Reading a nanobody interface, swap by swap

The target is a polyketide cyclase/dehydrase/lipid transport protein from Pseudonocardiaceae. Its binding site consists largely of loops rich in acidic residues, with nonpolar patches contributed by loops, strands and a helix. The binder is a nanobody of 117 residues.

Target sequence: MIGISSRVDDVVSFYRALEESDRPRAYFEFVDVEGWVDEGARALYETVEHEGELIAIRQIELPSAGGVHRYSWRRMEDAFGGLTDEPIDPHEDPVKPIPREAFVEVWNSLPHEV

Starting nanobody: QLQLVESGGGLVQAGGSLRLSCTASGSTGNMGWFRQGPGKEREFVAYIRRFLGGGYYADSVKGRFTISRDNAKNTLYLQMNSLKSEDTAVYYCAAGLGPGGRFPRVWGKGTRVTVSS

Structure prediction before any mutation:
Amino acid sequence: MIGISSRVDDVVSFYRALEESDRPRAYFEFVDVEGWVDEGARALYETVEHEGELIAIRQIELPSAGGVHRYSWRRMEDAFGGLTDEPIDPHEDPVKPIPREAFVEVWNSLPHEV
Amino acid sequence: QLQLVESGGGLVQAGGSLRLSCTASGSTGNMGWFRQGPGKEREFVAYIRRFLGGGYYADSVKGRFTISRDNAKNTLYLQMNSLKSEDTAVYYCAAGLGPGGRFPRVWGKGTRVTVSS
């Protein structure tokens, strides 16, 4: 998936380059219905195809207890969680495609900005 | 097919420490630990991203457990300190967890940890 670098700056540059590209985006939603980690929690993903994989370049986490956490190359983690480096696989992962507008509306919501 | 083999389980007194290992047969994405205590459902313990690292924990183990991995050895670790009787469980290594560690796809067979008072 990601190239070979172990340095944080190289990883950030990789994700930044994908975000700055004009490659097509695809958007997905995950709802934790089985409750392995947080039953009822949601996650939203903006992906770009890179070398046959769908790489998450922006991610929103919506814990069941409330709140919104946003991840991208500008903020790859916080105390709650972080941007996944695992490719999204819509054939194997329990995710559903969503329109871009559904992702963007939540991304721009208050009270957090990224 | 990816395979996971856990080791390091055993009997330990409360307040003690134990280090679990999980060797994967090949490289994987996110990896994590789950556990199943007597009479309980299997529950999340911790996960770690392959390249970005981190370490994300269930509230019940925060500050006591540390997850880490060595990608060159395809090995995942769980350092468990300040163990309590409530930590008694079969601990499962999991891989292919997907984003946020939320849907494990591959499981090890588990290693038993018993914490005596």

All structures and outcomes here are computed predictions, and none has been tested by experiment. Numbering is sequential along each chain, with no antibody scheme, and residues belong to the binder unless marked as the target's.

At the start, R49, R102 and R105 form salt bridges with target E77, E61 and D93, respectively. The backbone of residues 50 to 52 hydrogen-bonds to target D85, and several side chains gather around target W36. Each step changes the baseline, meaning the best design so far.

Is the L52V+F103Y variant a poorer binder than the starting design? Prediction: yes, far poorer. In the baseline, L52 rests against target V11, Y15, M76 and D85, and F103 against target F30, D93 and P94. Valine shortens the first side chain and tyrosine adds a hydroxyl to the second. The variant cannot be placed reliably on the target, so there are no new contacts to explain the loss.

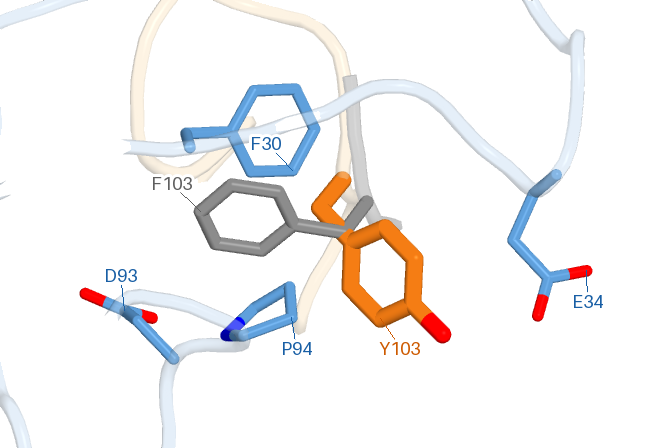
F103Y near target F30, D93 and P94, with the old side chain gray, the new one orange and target residues blue. Only one of the repeated predictions is pictured each time, with dashes for its possible hydrogen bonds; some don't hold up in repeat predictions, and the text doesn't count them.

Does N30Q+F51Y make a better or a worse binder? Prediction: a better one, and it becomes the baseline. N30 offers only a backbone hydrogen bond to target E86. Q30 keeps it, lies against target T84 and E86, and hydrogen-bonds to target T84 and the backbone of target D85, probably thanks to its extra carbon of reach. Y51 trades packing on target D85 for target M1, while R49 now leans on target D85. Either swap could be responsible.

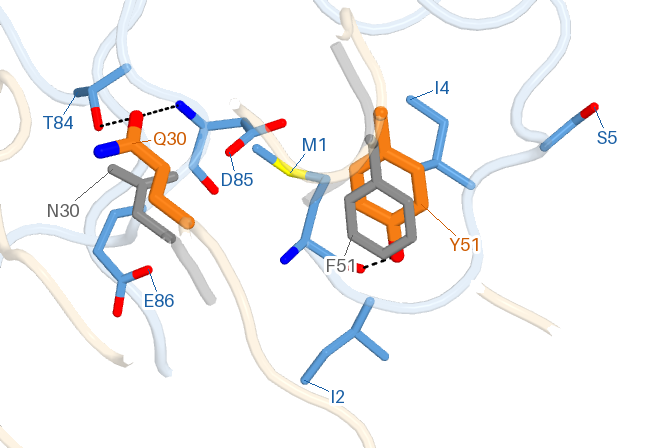
N30Q+F51Y with target M1, I4, T84, D85 and E86.

Would you expect P99A+R105K to destabilise the complex? Prediction: no, it is likely stabilised, and both swaps join the baseline. P99 sits against target Y45 and I88, whereas A99 meets target F30 and makes a backbone hydrogen bond to target Y45. Removing proline frees a backbone NH and loosens the loop, which may allow that bond. K105 keeps the salt bridge to target D93 but gives up one that the baseline's arginine makes with target E86.

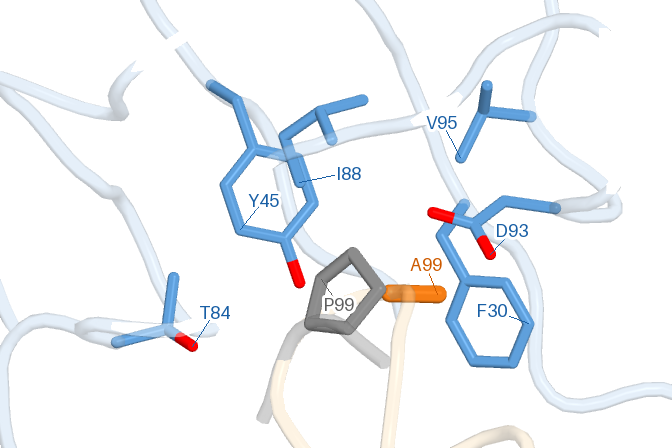
P99A among target F30, Y45, I88 and D93.

Is Q30N+R102I a poorer binder than the baseline? Prediction: yes, poorer. N30 retains only the backbone bond to target E86. I102 lies against target F30, D32 and V37 but cannot replace arginine's salt bridge to target E61. Both positions lose polar contacts, which may explain the decline.

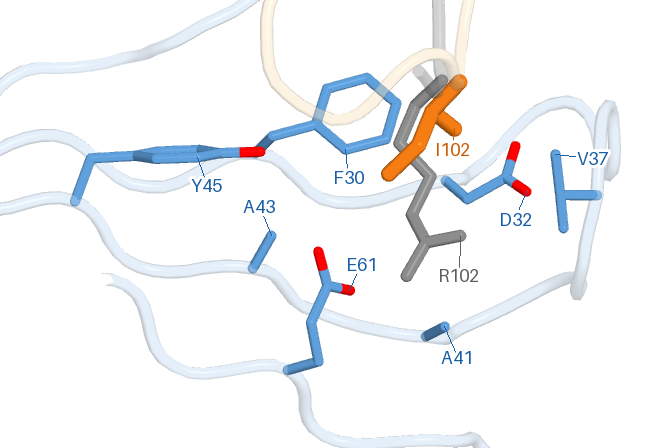
R102I beside target F30, D32, V37 and E61.

Would you judge Q30D+L52V a better or a worse binder? Prediction: much worse. D30 still hydrogen-bonds to target T84, but it puts a negative charge near target D85, where repulsion is likely. The shorter V52 touches target V11 and M76 while losing target Y15 and the backbone bond to target D85.

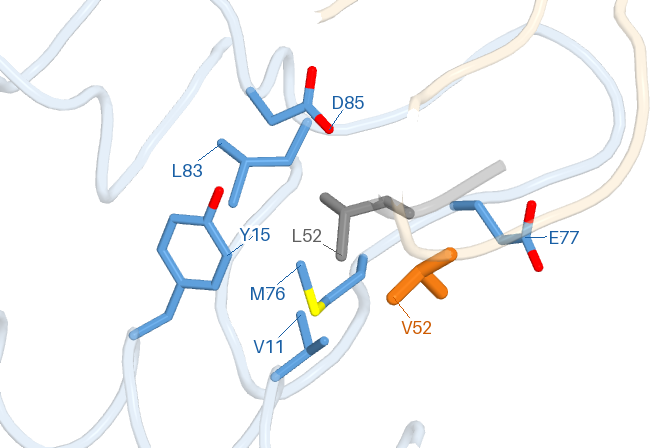
L52V with target V11, Y15, M76 and D85.

Should Y56Q+G101I destabilise the complex? Prediction: yes, it likely does. Y56 hydrogen-bonds to target E77 and lays its ring over target F80 and G81, which Q56 only grazes. I101, like the glycine before it, hardly meets target V37. R102 gains a salt bridge to target D32, apparently too little to compensate.

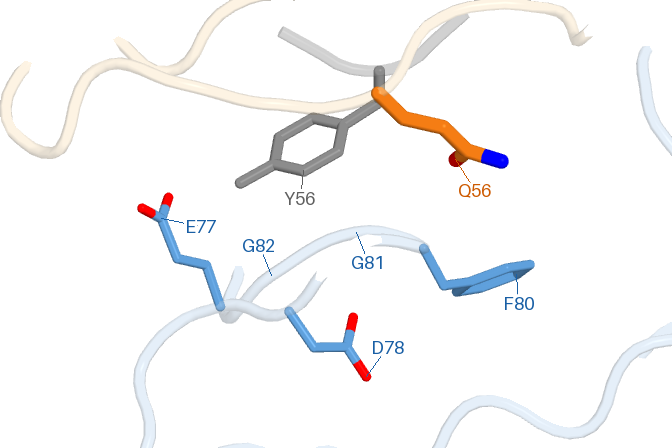
Y56Q near target E77, F80 and G81.

Does G98N+K105E bind more poorly than the baseline? Prediction: yes, far more poorly. G98 lies at the fringe of target E86 and D93, and K105 pairs with the latter. The variant has no dependable placement, but reversing the charge at 105 plausibly turns attraction into repulsion.

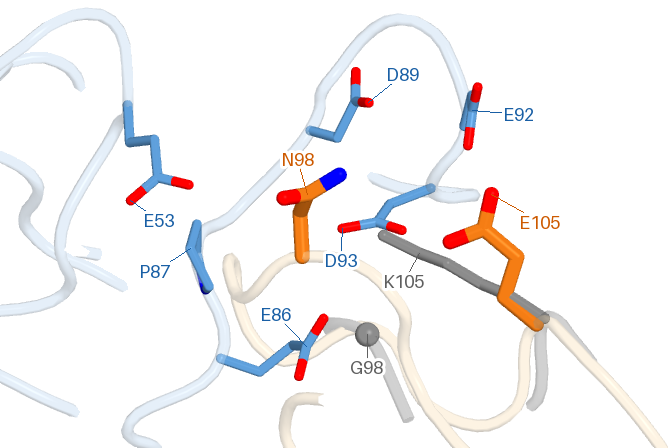
G98N+K105E laid onto the earlier design's pose, near target E86, E92 and D93.

For binding, is L52S+P104I a change for better or worse? Prediction: much worse. Small, polar S52 abandons the patch formed by target V11, Y15 and M76, and I104 merely brushes target W36, where proline nestles. The whole binder shifts, and Q30 loses its hydrogen bonds to target T84, D85 and E86. The lost nonpolar contacts may help to hold those bonds in register.

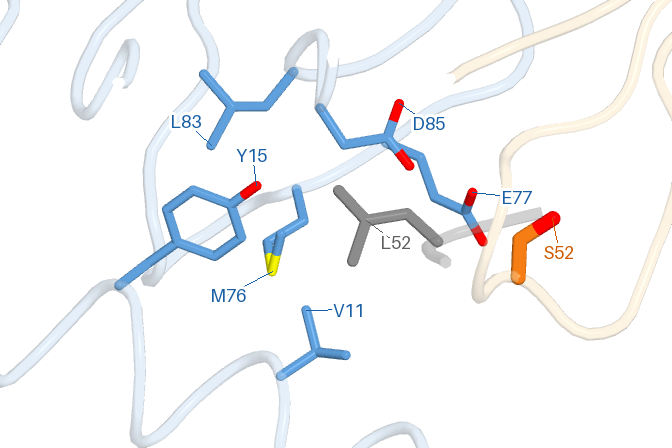
L52S with target V11, Y15, M76 and E77.

Would Q30N+F103Y make the complex less stable? Prediction: yes, likely less stable. N30 keeps bonds to target T84 and E86 but misses the backbone of target D85, again suggesting that asparagine is too short. Y103 keeps phenylalanine's contact with target P94 and adds target W36, without rescuing the pair.

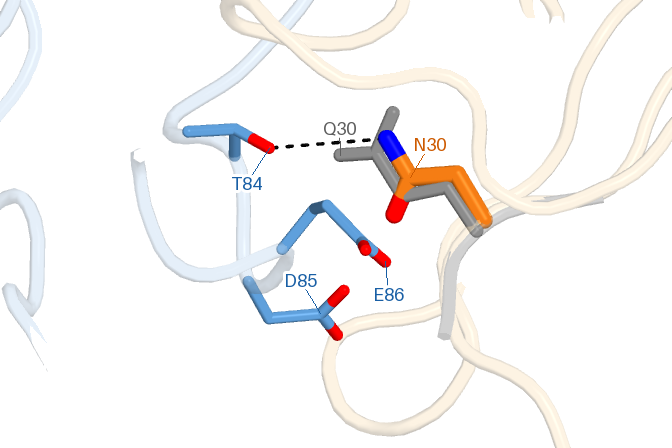
Q30N beside target T84, D85 and E86.

Is Q30N+R102Y a weaker binder than the baseline? Prediction: yes, weaker. Y102 spreads over target F30, D32, V37, A41 and E61, replacing the salt bridge to target E61 with a hydrogen bond. N30 once more misses the backbone of target D85. Since Q30N also appears in earlier losses, the tyrosine's own effect is unclear.

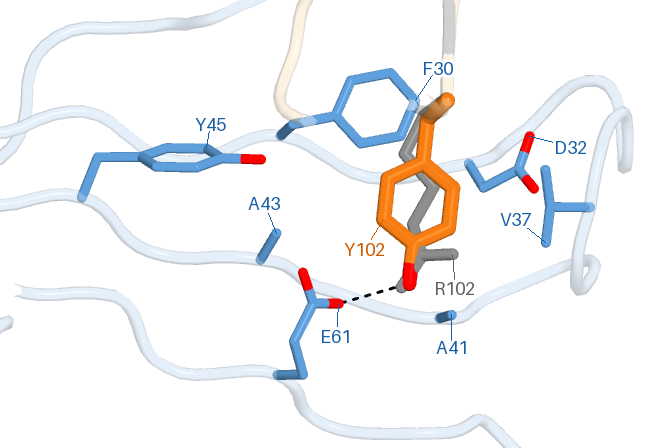
R102Y among target F30, D32, V37, A41 and E61.

Does G29N+L97D improve or worsen binding? Prediction: it worsens it greatly. G29 scarcely reaches target E86, while N29 presses against target M1, D85 and E86. Meanwhile Q30 and Y51 lose their hydrogen bonds with target D85, so the added side chain may disturb its neighbours. D97 stays as peripheral as leucine but brings a negative charge toward target E86.

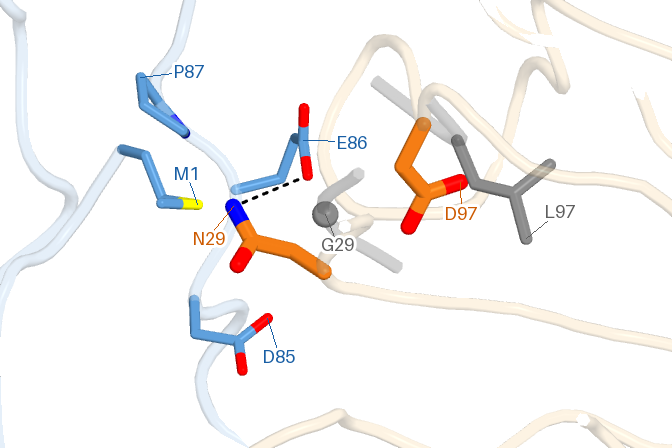
G29N+L97D with target M1, D85, E86 and P87.

Do you expect R49Y+A99M to destabilise the complex? Prediction: yes, and by a large margin. R49 pairs with target E77 and hydrogen-bonds to the backbone of target M76 and L83. Y49 instead lies along target G82 to T84 and bonds to the backbone of target G82, with no charge to offer. M99 touches target F30 and Y45 but lacks alanine's backbone bond to the latter, and Q30 loses its hold on target D85 and E86.

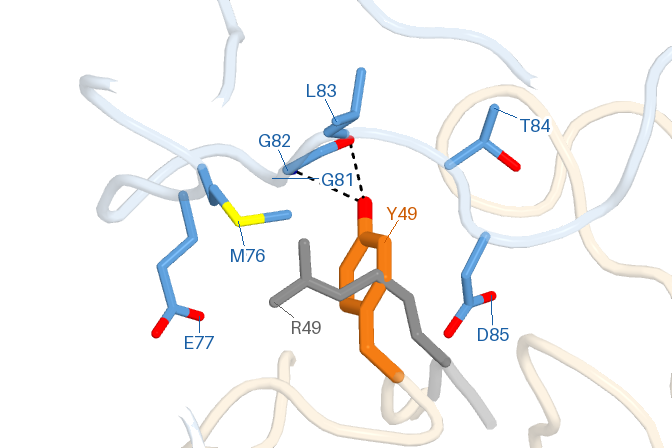
R49Y near target M76, E77, G82, L83 and T84.

Is the R49F+K105R variant a poorer binder? Prediction: yes, poorer than the baseline. F49 covers target G81 to D85, but its ring can make neither arginine's salt bridge nor its hydrogen bonds. R105 keeps the bridge to target D93 and adds one to target E86, while L52 slips off target Y15. The extra pairing seems not to offset these losses.

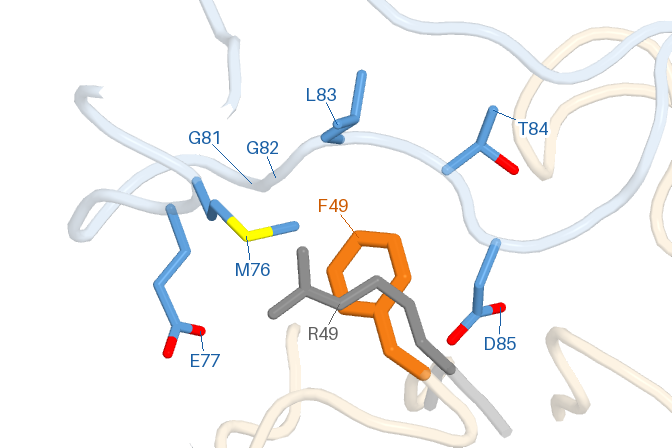
R49F beside target E77 and the stretch from target G81 to D85.

Will Y51I+L52V give a better or a worse binder? Prediction: a worse one. I51 keeps the backbone bond to target D85 but exchanges target M1 and I4 for target V11. Of leucine's partners, V52 retains only target V11. Valine again looks too short to span this patch, though I51 may share the cost.

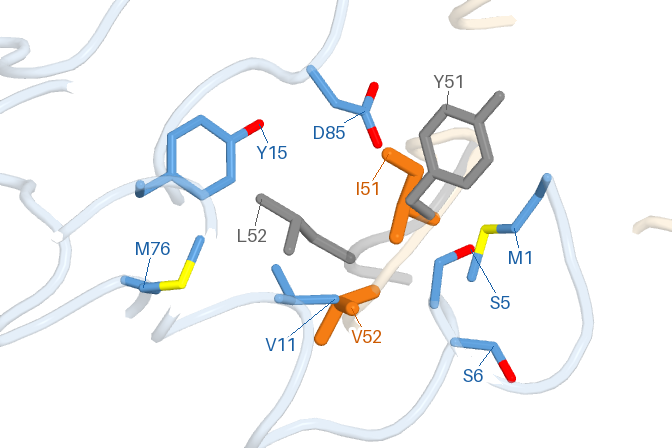
Y51I+L52V with target M1, V11, Y15, M76 and D85.

Would you expect Y51F+Y56F to loosen the complex? Prediction: no, it is likely stabilised, and this variant becomes the baseline. Each swap removes a hydroxyl and keeps the ring. F51 retains target M1 and the backbone bond to target D85, but no longer packs against target I4 or D85. F56 stays on target G81 while losing target F80 and the hydrogen bond to target E77. That bond appears dispensable, but the contacts do not explain the gain.

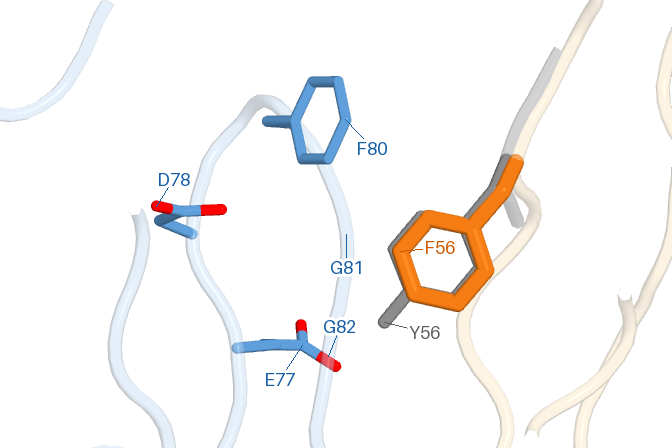
Y56F near target E77, F80 and G81.

Does F56R+G98Y bind less well than this baseline? Prediction: yes, far less well. R56 leaves target G81 for target F80 and a salt bridge with target D38. Y98 presses on target E86 and D93, which glycine hardly reaches. The added contacts do not account for the loss; perhaps the ring at 56 or glycine's flexibility at 98 matters more.

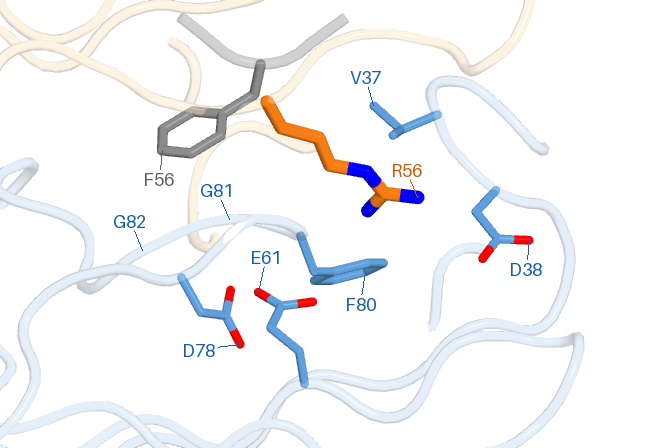
F56R with target D38, F80 and G81.

How would you assess R49F+G98R, as a better or a worse binder? Prediction: much worse. No trustworthy arrangement of the complex emerges, so the new contacts are unknown. F49 removes the charge that pairs with target E77, and adding a positive charge at 98, near target E86 and D93 in the baseline, does not make up for it.

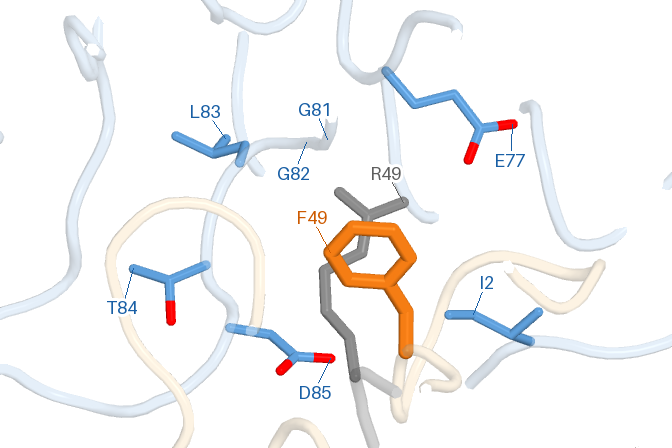
R49F near target E77, G82, L83 and D85.

Is G98D+R102N likely to destabilise the complex? Prediction: yes, severely. N102 still touches target F30 but loses target V37 and the salt bridge to target E61. D98 makes only glancing contact, with acidic target E86 and D93 nearby. Removing a positive charge while adding a negative one probably suits this surface badly.

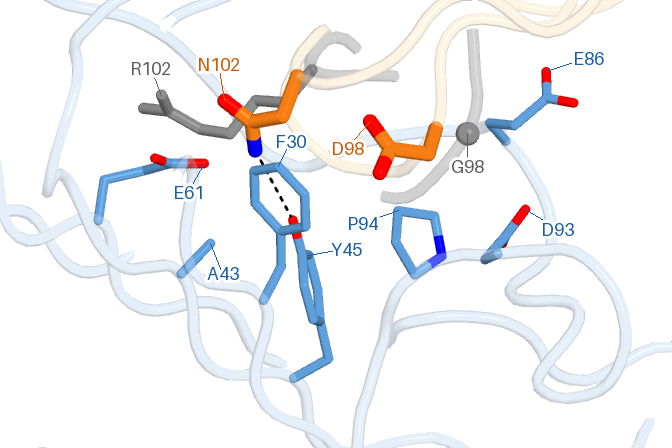
G98D+R102N among target F30, E61, E86 and D93.

Is G98Y+R102M a poorer binder than the baseline? Prediction: yes, poorer. M102 gives up arginine's packing and salt bridge and just skims target W36 and V37, while Y98 skims target Y45 and T84. A99 and G100 both lose their backbone bonds to target Y45, suggesting that the loop no longer sits as before.

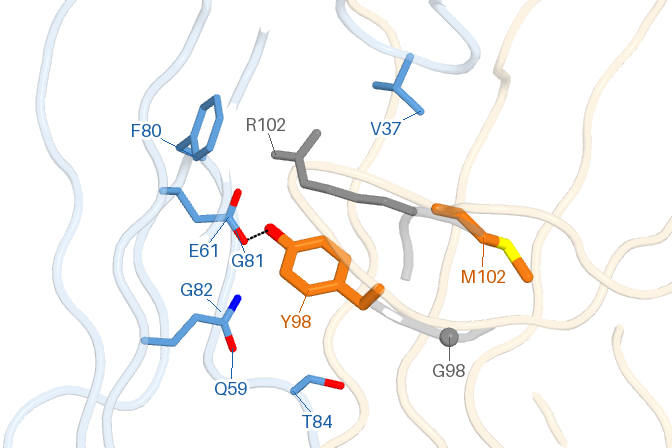
G98Y+R102M with target V37, E61 and T84.

The best design overall is the baseline reached with Y51F+Y56F, which is predicted to bind far better than the start. It carries N30Q+Y56F+P99A+R105K, with position 51 back at its original phenylalanine.

Final nanobody: QLQLVESGGGLVQAGGSLRLSCTASGSTGQMGWFRQGPGKEREFVAYIRRFLGGGFYADSVKGRFTISRDNAKNTLYLQMNSLKSEDTAVYYCAAGLGAGGRFPKVWGKGTRVTVSS

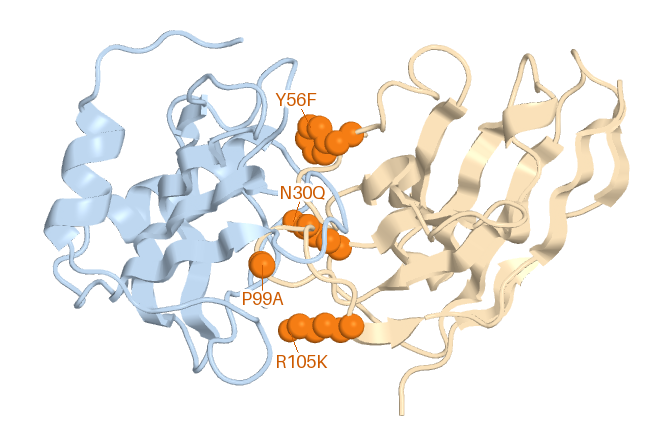
The final complex, with the target pale blue, the binder pale orange and side chains that differ from the start as orange spheres.

What does this target want from a binder? Every step pairs swaps, so preferences at single positions are inferences. The predictions favor positive side chains placed at particular acids: R49 at target E77, R102 at target E61 and K105 at target D93. They favor glutamine at 30 to reach along target T84 to E86, supported by backbone bonds from residues 50 to 52 to target D85. Small residues suit 98 to 100, where A99 and G100 bond through their backbone to target Y45.

For nonpolar contact, the predictions favor leucine at 52 against target V11, Y15 and M76, and phenylalanine at 51 and 56 against target M1 and G81. The best design also keeps F44 on target V37, F103 on target P94, and P104 and W107 on target W36. The predictions argue against new acids at 30, 97, 98 or 105, shorter side chains at 30 or 52, and replacing R49, G98 or R102, even when the replacement touches more of the target.